Design review of a minibinder against a Rhodoplanes TIGR02444 family protein

The target was a TIGR02444 family protein from Rhodoplanes.

Target sequence: MAGPDEGAGSPFWRFSLATYRKPGVAEACLALQDGFSVDVNVLLFVMWLGTGGRRLDDVETQFVIDQAAGWAREIVVPLRGVRRRLKEDAPLVDAAAAQAFRTQVKRLELEAERLQQEALYRLADRLPPGGGSPPADAVGANVEALGRALGQDFPAAQAALLVAAALPDTA

Starting binder sequence: MPNLERLEGFSDEFEWVFISTLRNRLYDEDSFDTIEEVFDFIREQVLEVGEEEGDLEEAEEALELAEEFEEEEEEEARRQ

Predicted complex (target, then binder):
């Protein structure tokens, strides 16, 4: 349980929700995930840091990737495997009980992703303080740095859409 | 993908159920077999959030939205 985070959400989590629901963002995130092996939570995190004017250097970017990858690989992926396996018959276990258990595994997968979000938010405290760069420049730089760290050159149109979506309504 | 802008105004807990499930479950074919399965899961989680947070009226609104999203996704799939 996150202590006084009230509503179980961090500012990063709230940013993630608000940004993801904007037109085109869900599609851009999935395209980067599918085509470039991007962890969408890490992508949203570096974008969020940029909204506070915090530019990450390549070492900091790799640190974020590495911290997030362990949780995803060691916890989320195995839970997903259990959920997938339980789509098939469980020879010894009652079928209805096995399906009820599978539902609980799906719930744990959602919780594991929420915990990743919370951990990333707290990870920001272990990075140098931000605030020096204009938000649009910082968001763009952080998305670009993420691409470099992954050995990828993200499509310019998708990167531009994400930068625009991360910023408050500039009108 | 449903019009996620319609989630604006819901509490963060309800919005997360939709976004997290749709982001990772609907477009990951290994997670769910059918559109109905996706929205059954969303409805189950919406009800649990409503009980845990005491927001049963908002939960009913979220259930209605889930039904609308499901119909929209099923109709879109039929047009392929």
């Amino acid at each position: 349980m996150a202590g006084p985070d009230e509503g179980a959400g961090s500012p990063f989590w709230r940013f993630s929700l608000a940004t993801y629901r904007k037109p085109g963002v869900a599609e851009a995130c999935l395209a980067l995930q599918d085509g470039f092996s991007v962890d969408v939570n890490v992508l949203l995190f570096v974008m969020w840091l940029g909204t506070g004017g915090r530019r990450l250097d390549d070492v900091e970017t790799q640190f974020v990737i590495d911290q997030a990858a362990g949780w995803a690989r060691e916890i989320v992926v195995p839970l997903r495997g259990v959920r997938r396996r339980l789509k098939e018959d469980a020879p010894l276990v009652d079928a209805a009980a096995a399906q009820a258990f599978r539902t609980q595994v799906k719930r744990l997968e959602l919780e594991a992703e929420r915990l990743q979000q919370e951990a990333l938010y707290r990870l920001a405290d272990r990075l140098p303080p931000g605030g020096g760069s204009p938000p649009a420049d910082a968001v763009g730089a952080n998305v670009e740095a993420l691409g470099r760290a992954l050995g990828q050159d993200f499509p310019a149109a998708q990167a531009a859409l994400l930068v625009a979506a991360a910023l408050p309504d500039t009108a | 993908m449903p019009n996620l802008e319609r989630l604006e105004g819901f509490s963060d807990e309800f919005e997360w159920v939709f976004i997290s499930t749709l982001r990772n479950r609907l477009y990951d074919e290994d997670s769910f077999d059918t559109i109905e399965e996706v929205f059954d899961f969303i409805r189950e989680q919406v009800l649990e959030v409503g009980e845990e947070e005491g927001d049963l009226e908002e939960a009913e609104e979220a259930l209605e939205l889930a039904e609308e999203f499901e119909e929209e996704e099923e109709e879109e799939a039929r047009r392929q």

All structures were predicted, and every outcome came from comparing modelled interfaces rather than from measurement.

The first variant put isoleucine in place of the binder's Trp16 and glutamine in place of Asp33. Predicted affinity was lower than for the starting design. Trp16 had rested against the target's Trp13, Leu17, Glu113 and Arg114, and Asp33 had formed a salt bridge with target Lys87. The variant could not be placed reliably, and losing either the aromatic ring or the charge may have been responsible.

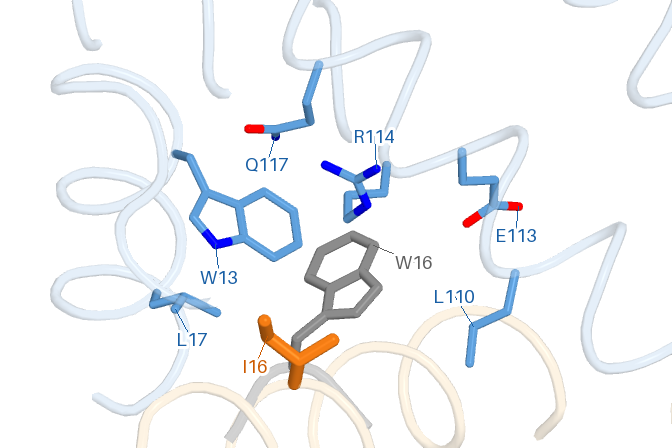
Isoleucine (orange) in place of binder Trp16 (gray), with target residues including Trp13, Leu17, Glu113 and Arg114 in blue. Each close-up shows one of several predicted models, with close polar atoms joined by dashes; a bond that most other predictions lack is treated as absent in the text.

Tyrosine in place of Asp12, with proline in place of Arg23, left predicted affinity far below that of the starting design. No dependable complex emerged. Asp12 had touched the target's Trp13, Arg14 and Leu17. Arg23 had lain against target Tyr20 and Val40, hydrogen-bonded to Asn41 and paired with Glu113. Proline removed that charge and probably disrupted the binder's first helix, though the tyrosine may also have contributed.

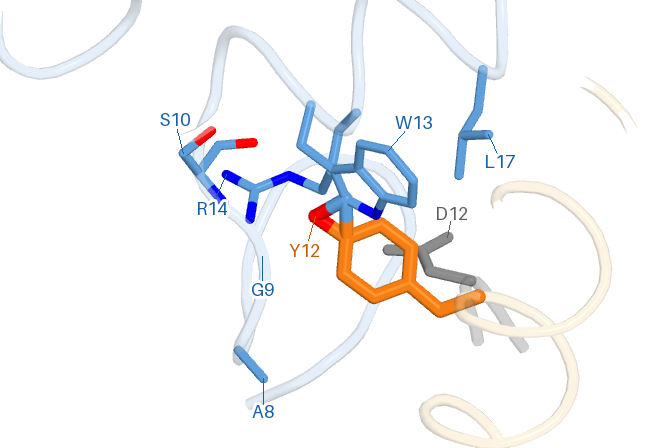
Tyrosine in place of binder Asp12, near the target's Trp13, Arg14 and Leu17.

With phenylalanine in place of Trp16 as the only swap, predicted affinity was higher, and this became the best design so far. The new ring kept tryptophan's contacts with the target's Trp13, Leu17, Glu113 and Arg114 and added Leu110. A smaller aromatic group apparently fitted better among these nonpolar residues and the carbon stems of the charged ones. Contacts also shifted farther away, where binder Phe32 moved from target Lys106 to Arg83.

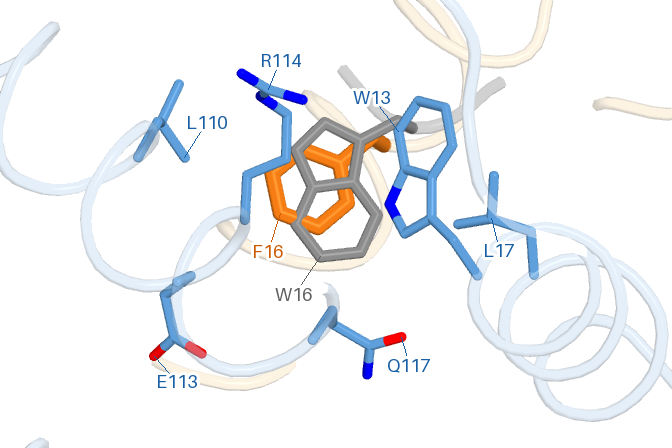
Phenylalanine in place of binder Trp16, among the target's Trp13, Leu17, Leu110, Glu113 and Arg114.

On the Phe16 design, proline went in place of Leu7, and predicted affinity was much lower. Leu7, in the binder's opening loop, had made no consistent contact with the target, yet the variant had no reliable binding mode. Contacts did not explain this; proline may have restricted the backbone that positioned neighbouring residues.

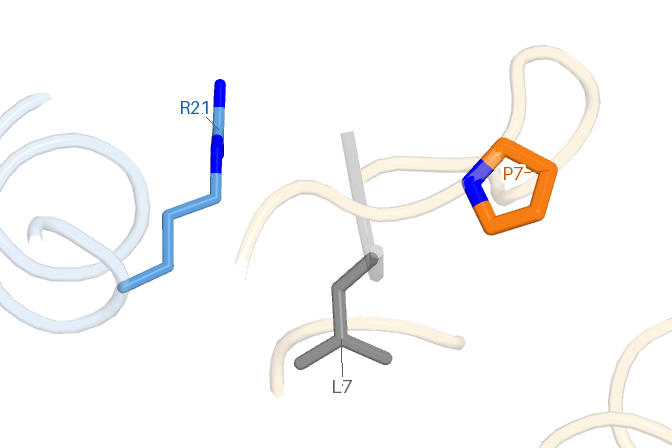
Proline in place of binder Leu7, overlaid on the earlier pose near target Arg21.

Tyrosine in place of Arg23 came with glutamine in place of Glu48. The pair gave far lower predicted affinity than the best design so far, and its position on the target was uncertain. Both swaps removed a charge used in a salt bridge, from Arg23 to target Glu113 and from Glu48, in the second helix, to target Arg107. Their separate costs could not be told apart.

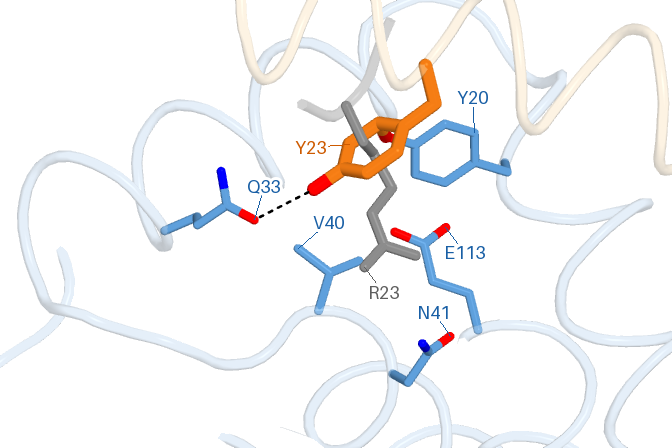
Tyrosine in place of binder Arg23, with the target's Tyr20, Val40, Asn41 and Glu113.

Aspartate in place of Glu5 lowered predicted affinity sharply. In the opening loop, Glu5 had leaned on target Pro23 and shared a backbone hydrogen bond with target Arg21. Aspartate only grazed that stretch, and binder Met1 lost contact with the target's Ala26 and Glu27. Since the charge was unchanged, side-chain length or loop shape probably mattered. New salt bridges from binder Asp28 and Asp30 did not compensate.

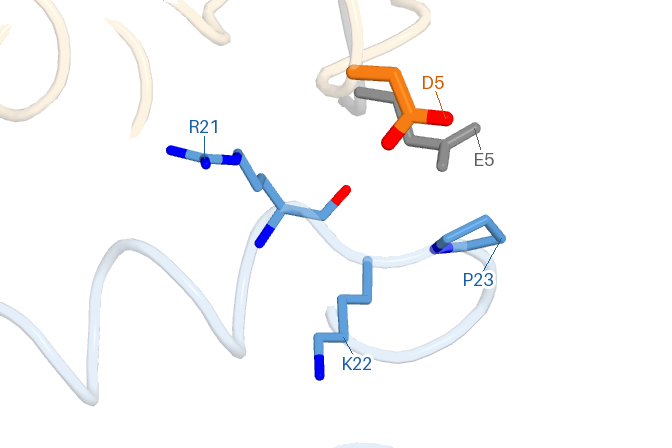
Aspartate in place of binder Glu5, beside the target's Arg21, Lys22 and Pro23.

The next variant carried phenylalanine in place of Glu8 and tryptophan in place of Ser31. Its predicted affinity was much lower, with no trustworthy placement. Glu8 had lain against target Arg21, while Ser31, in the loop after the first helix, had hydrogen-bonded to target Arg83 and Arg84. A bulky ring may have been hard to accommodate at either loop position.

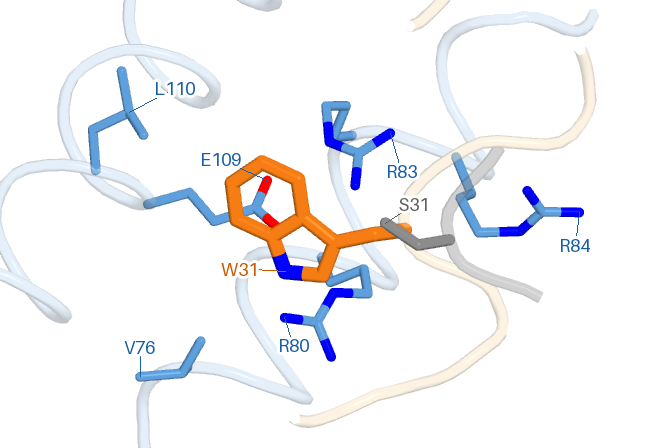
Tryptophan in place of binder Ser31, overlaid on the earlier pose near the target's Arg80, Arg83 and Arg84.

With aspartate in place of Glu15, predicted affinity fell a long way. From the first helix, Glu15 had contacted the target's Leu17 and formed a salt bridge with its Arg21. The variant's contacts could not be established. Aspartate favors helices less than glutamate does, and it may have brought charge too close to the target's leucine while offering it less nonpolar surface.

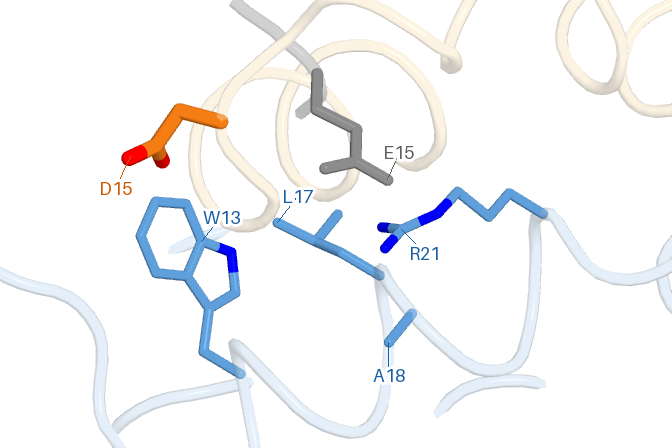
Aspartate in place of binder Glu15, overlaid on the earlier pose beside the target's Leu17 and Arg21.

Arginine in place of Leu26 and aspartate in place of Tyr27 together raised predicted affinity, and both joined Phe16 in the best design so far. At this end of the first helix, Tyr27 had touched target Leu30 and Leu26 had lacked a regular partner. Now Arg26 met Leu30 and formed a salt bridge with target Asp34, while Asp27 made no lasting contact. Arginine's carbon stem and charged tip plausibly suited that mixed surface, but neither swap was tested alone.

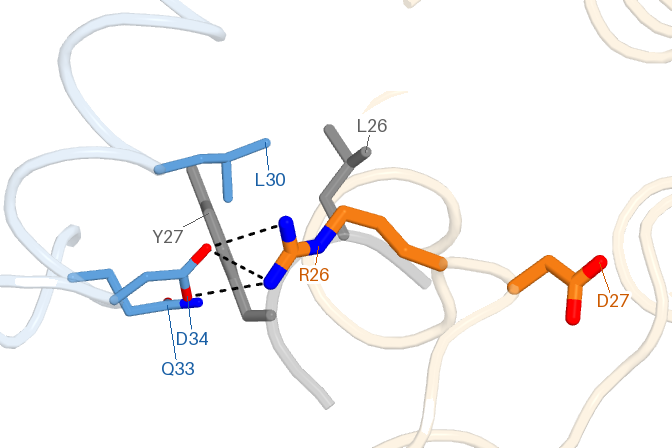
Arginine in place of binder Leu26 and aspartate in place of Tyr27, with the old binder overlaid on the new pose near the target's Leu30, Gln33 and Asp34.

Phenylalanine then went in place of Arg25, and aspartate in place of Phe32. Predicted affinity was higher, and both swaps were carried forward. Arg25 had held its positive charge close to the target's Arg83 and Lys106; phenylalanine lay against both and also reached Glu109 and Leu110. Binder Phe32 had rested on target Arg84, whereas aspartate paired with Arg83 and kept a backbone hydrogen bond to Lys87. Together the swaps probably relieved repulsion and better matched this basic patch.

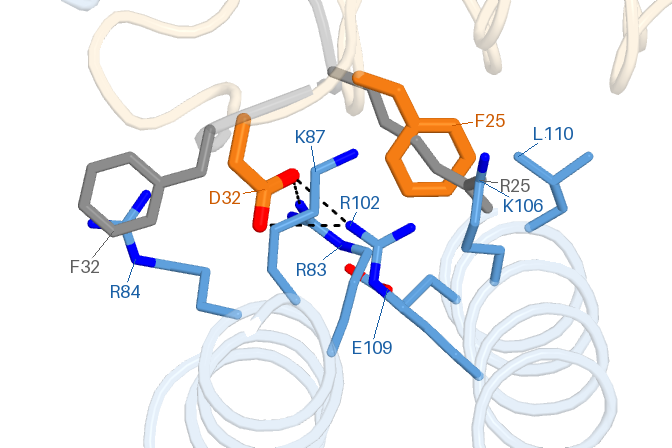
Phenylalanine in place of binder Arg25 and aspartate in place of Phe32, with the target's Arg83, Lys87, Lys106, Glu109 and Leu110.

Serine in place of Thr21, combined with glutamate in place of Thr34, made predicted affinity far lower than that of the new best design so far. Thr21 had only brushed target Leu110, and Thr34, in the loop between the first two helices, had no stable partner. The variant yielded no convincing complex, which those sparse contacts did not explain.

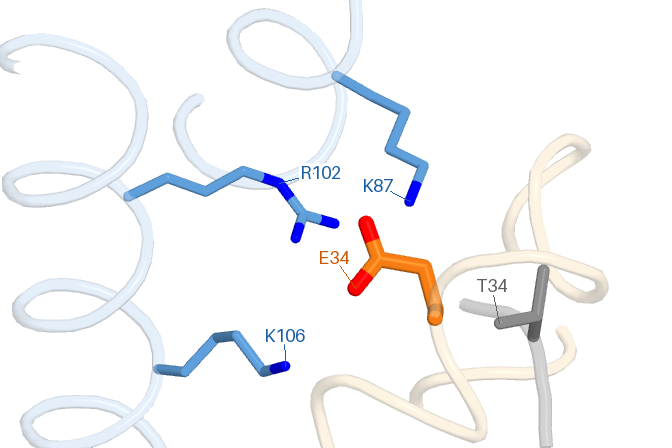
Glutamate in place of binder Thr34, overlaid on the earlier pose near the target's Lys87, Arg102 and Lys106.

For phenylalanine in place of Asp12 with tyrosine in place of Arg23, predicted affinity was much lower. Phe12 spread beyond the target's Trp13 and Leu17 to Gly7, Ala8, Gly9 and Arg14. Tyr23 hydrogen-bonded to target Gln33 but could not keep the salt bridge with Glu113. Binder Phe16 also lost contact with target Leu17 and Glu113, and binder Glu13 lost its bridge to target Arg114. The added rings seemingly gained surface at the expense of more useful interactions.

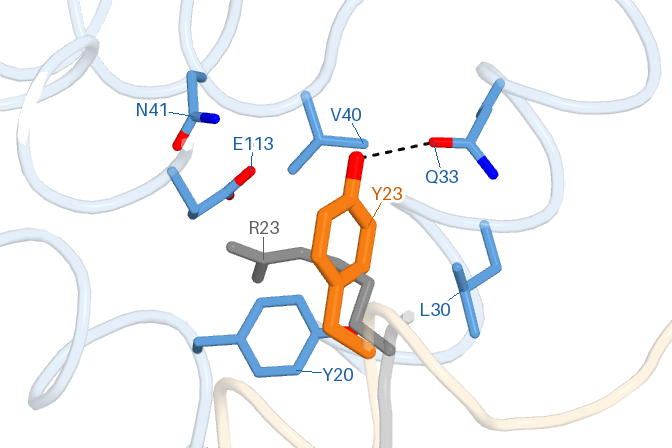
Tyrosine in place of binder Arg23, among the target's Tyr20, Leu30, Gln33, Val40 and Glu113.

Phenylalanine in place of Asp30 and aspartate in place of Glu48 brought a large drop in predicted affinity. Binder position 30 had no persistent contact before or after. Glu48 had paired with target Arg107, which the shorter aspartate apparently could not reach. Binder Phe16 also lost target Leu110, and binder Asp32 its bridge to target Arg83, so the cause may have been more widespread.

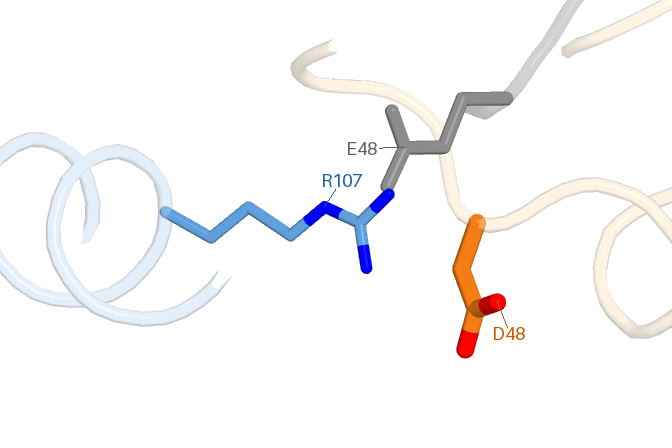
Aspartate in place of binder Glu48, with the old binder overlaid on the new pose near target Arg107.

Valine in place of Glu15, with leucine in place of Ala77, left predicted affinity about the same, and neither was kept. Valine retained the contact with target Leu17 but gave up the salt bridge to Arg21. Position 77, in the binder's third helix, stayed out of the interface. The bridge therefore looked dispensable, suggesting that the earlier aspartate at position 15 had done more than disturb it.

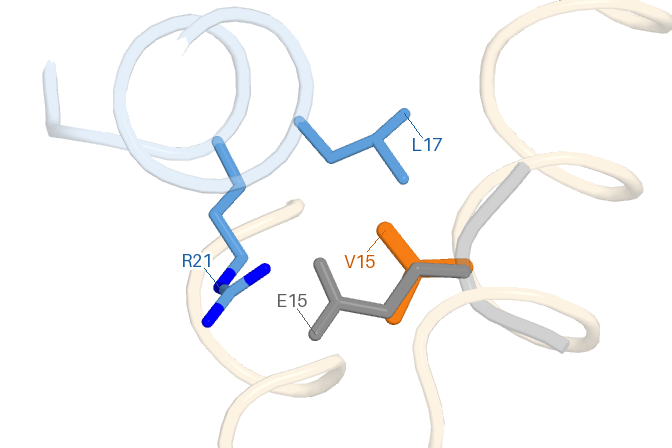
Valine in place of binder Glu15, beside the target's Leu17 and Arg21.

Another variant put lysine in place of Glu8 and serine in place of Thr21. Predicted affinity was essentially unchanged, so the best design so far stood. Lysine lay against target Arg21 as glutamate had, despite the reversed charge, and serine skimmed target Leu110 much like threonine. This pointed to the glutamate at binder position 34 as the likelier cause of the earlier loss involving Ser21.

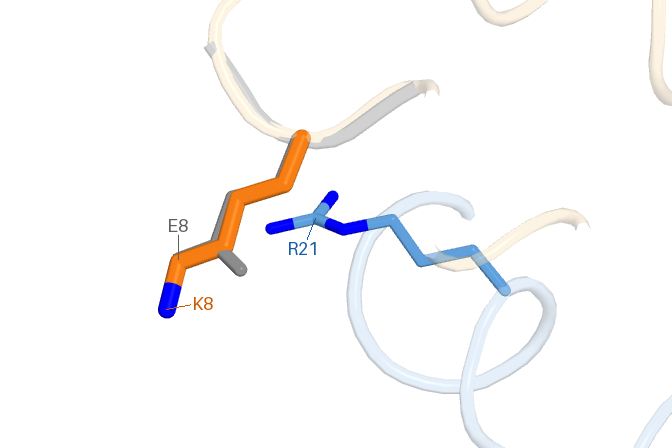
Lysine in place of binder Glu8, next to target Arg21.

With tryptophan in place of Asp33 and histidine in place of Glu37, predicted affinity was far lower. In the best design so far, Asp33 formed salt bridges with the target's Arg102 and Lys106, and Glu37 with its Lys87. Tryptophan merely rested on Lys106, and histidine found no regular partner. Removing acids from opposite this basic surface was the likely cost.

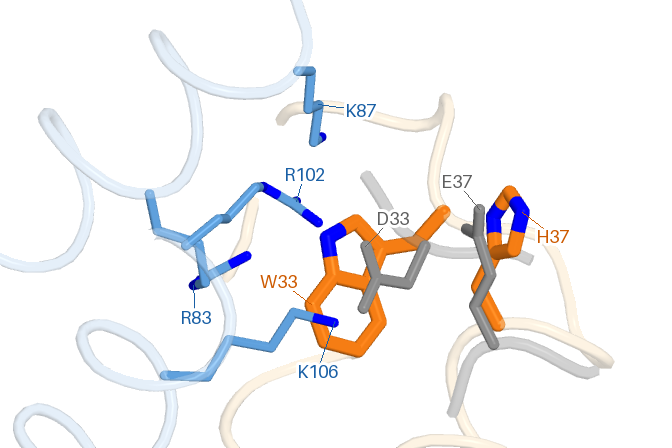
Tryptophan in place of binder Asp33 and histidine in place of Glu37, with the target's Arg83, Lys87, Arg102 and Lys106.

Tryptophan in place of both Glu8 and Gln45 lowered predicted affinity greatly. Glu8 had contacted target Arg21, and Gln45, in the second helix, had only just reached target Arg107. The variant could not be positioned with confidence. Both variants with an aromatic residue at binder position 8 had now fared poorly, hinting at a limit on bulk, but each included a second swap.

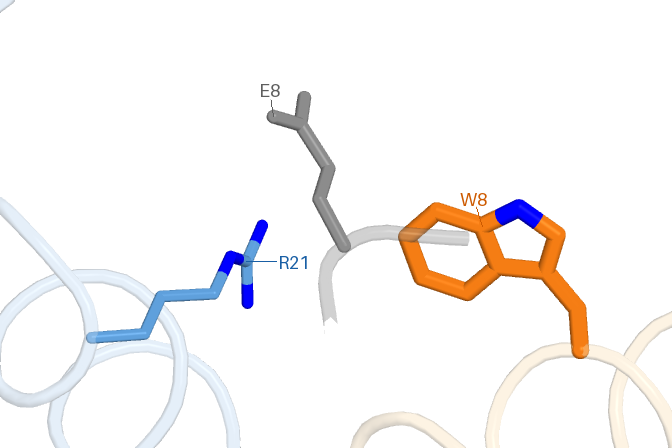
Tryptophan in place of binder Glu8, overlaid on the earlier pose near target Arg21.

Glutamine in place of Glu5 and lysine in place of Arg26 made no appreciable difference to predicted affinity and were not adopted. Glutamine preserved the backbone hydrogen bond to target Arg21 and the contact with Pro23, suggesting that length mattered more than charge there. Neither residue at binder position 26 held a steady contact in this comparison, which cast doubt on the importance of the earlier bridge to target Asp34.

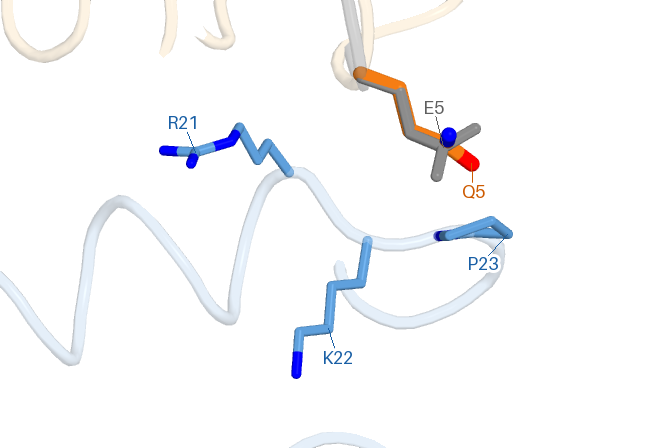
Glutamine in place of binder Glu5, beside the target's Arg21, Lys22 and Pro23.

The best design overall had phenylalanine in place of Trp16 and Arg25, arginine in place of Leu26, and aspartate in place of Tyr27 and Phe32. Its interface was modelled with confidence, and its predicted affinity was far higher than at the start.

Final binder sequence: MPNLERLEGFSDEFEFVFISTLRNFRDDEDSDDTIEEVFDFIREQVLEVGEEEGDLEEAEEALELAEEFEEEEEEEARRQ

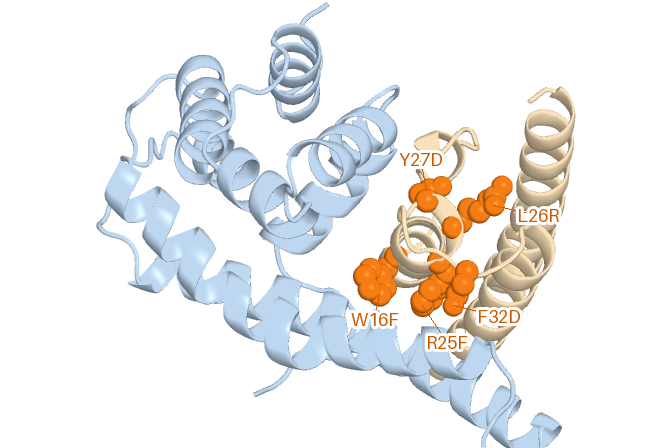
The whole final complex, with the target pale blue, the binder pale orange and the side chains that differ from the start as orange spheres.

The predictions favored a binder whose first helix carried the core of the interface. Position 16 did best with phenylalanine, set among the target's Trp13, Leu17 and Leu110, while binder Ile19 covered target Leu17 and Tyr20. Binder Ser20, Arg23 and Asn24 supplied polar partners for target Glu113, and every variant replacing Arg23 fared much worse, though always alongside another swap. Opposite the target's Arg83, Lys87, Arg102, Lys106 and Arg107, the favored arrangement combined phenylalanines at binder positions 25 and 41 with acids at 32, 33, 37 and 48.

Binder position 5 accepted glutamate or glutamine, position 8 either charge, and position 15 glutamate or valine. The predictions argued against aspartate at 5 or 15 and proline at 7. Less certainly, because the swaps came in pairs, they disfavored aromatic bulk at 8 or 12, a shorter acid at 48, and a positive charge or the loss of paired acids facing the target's basic patch.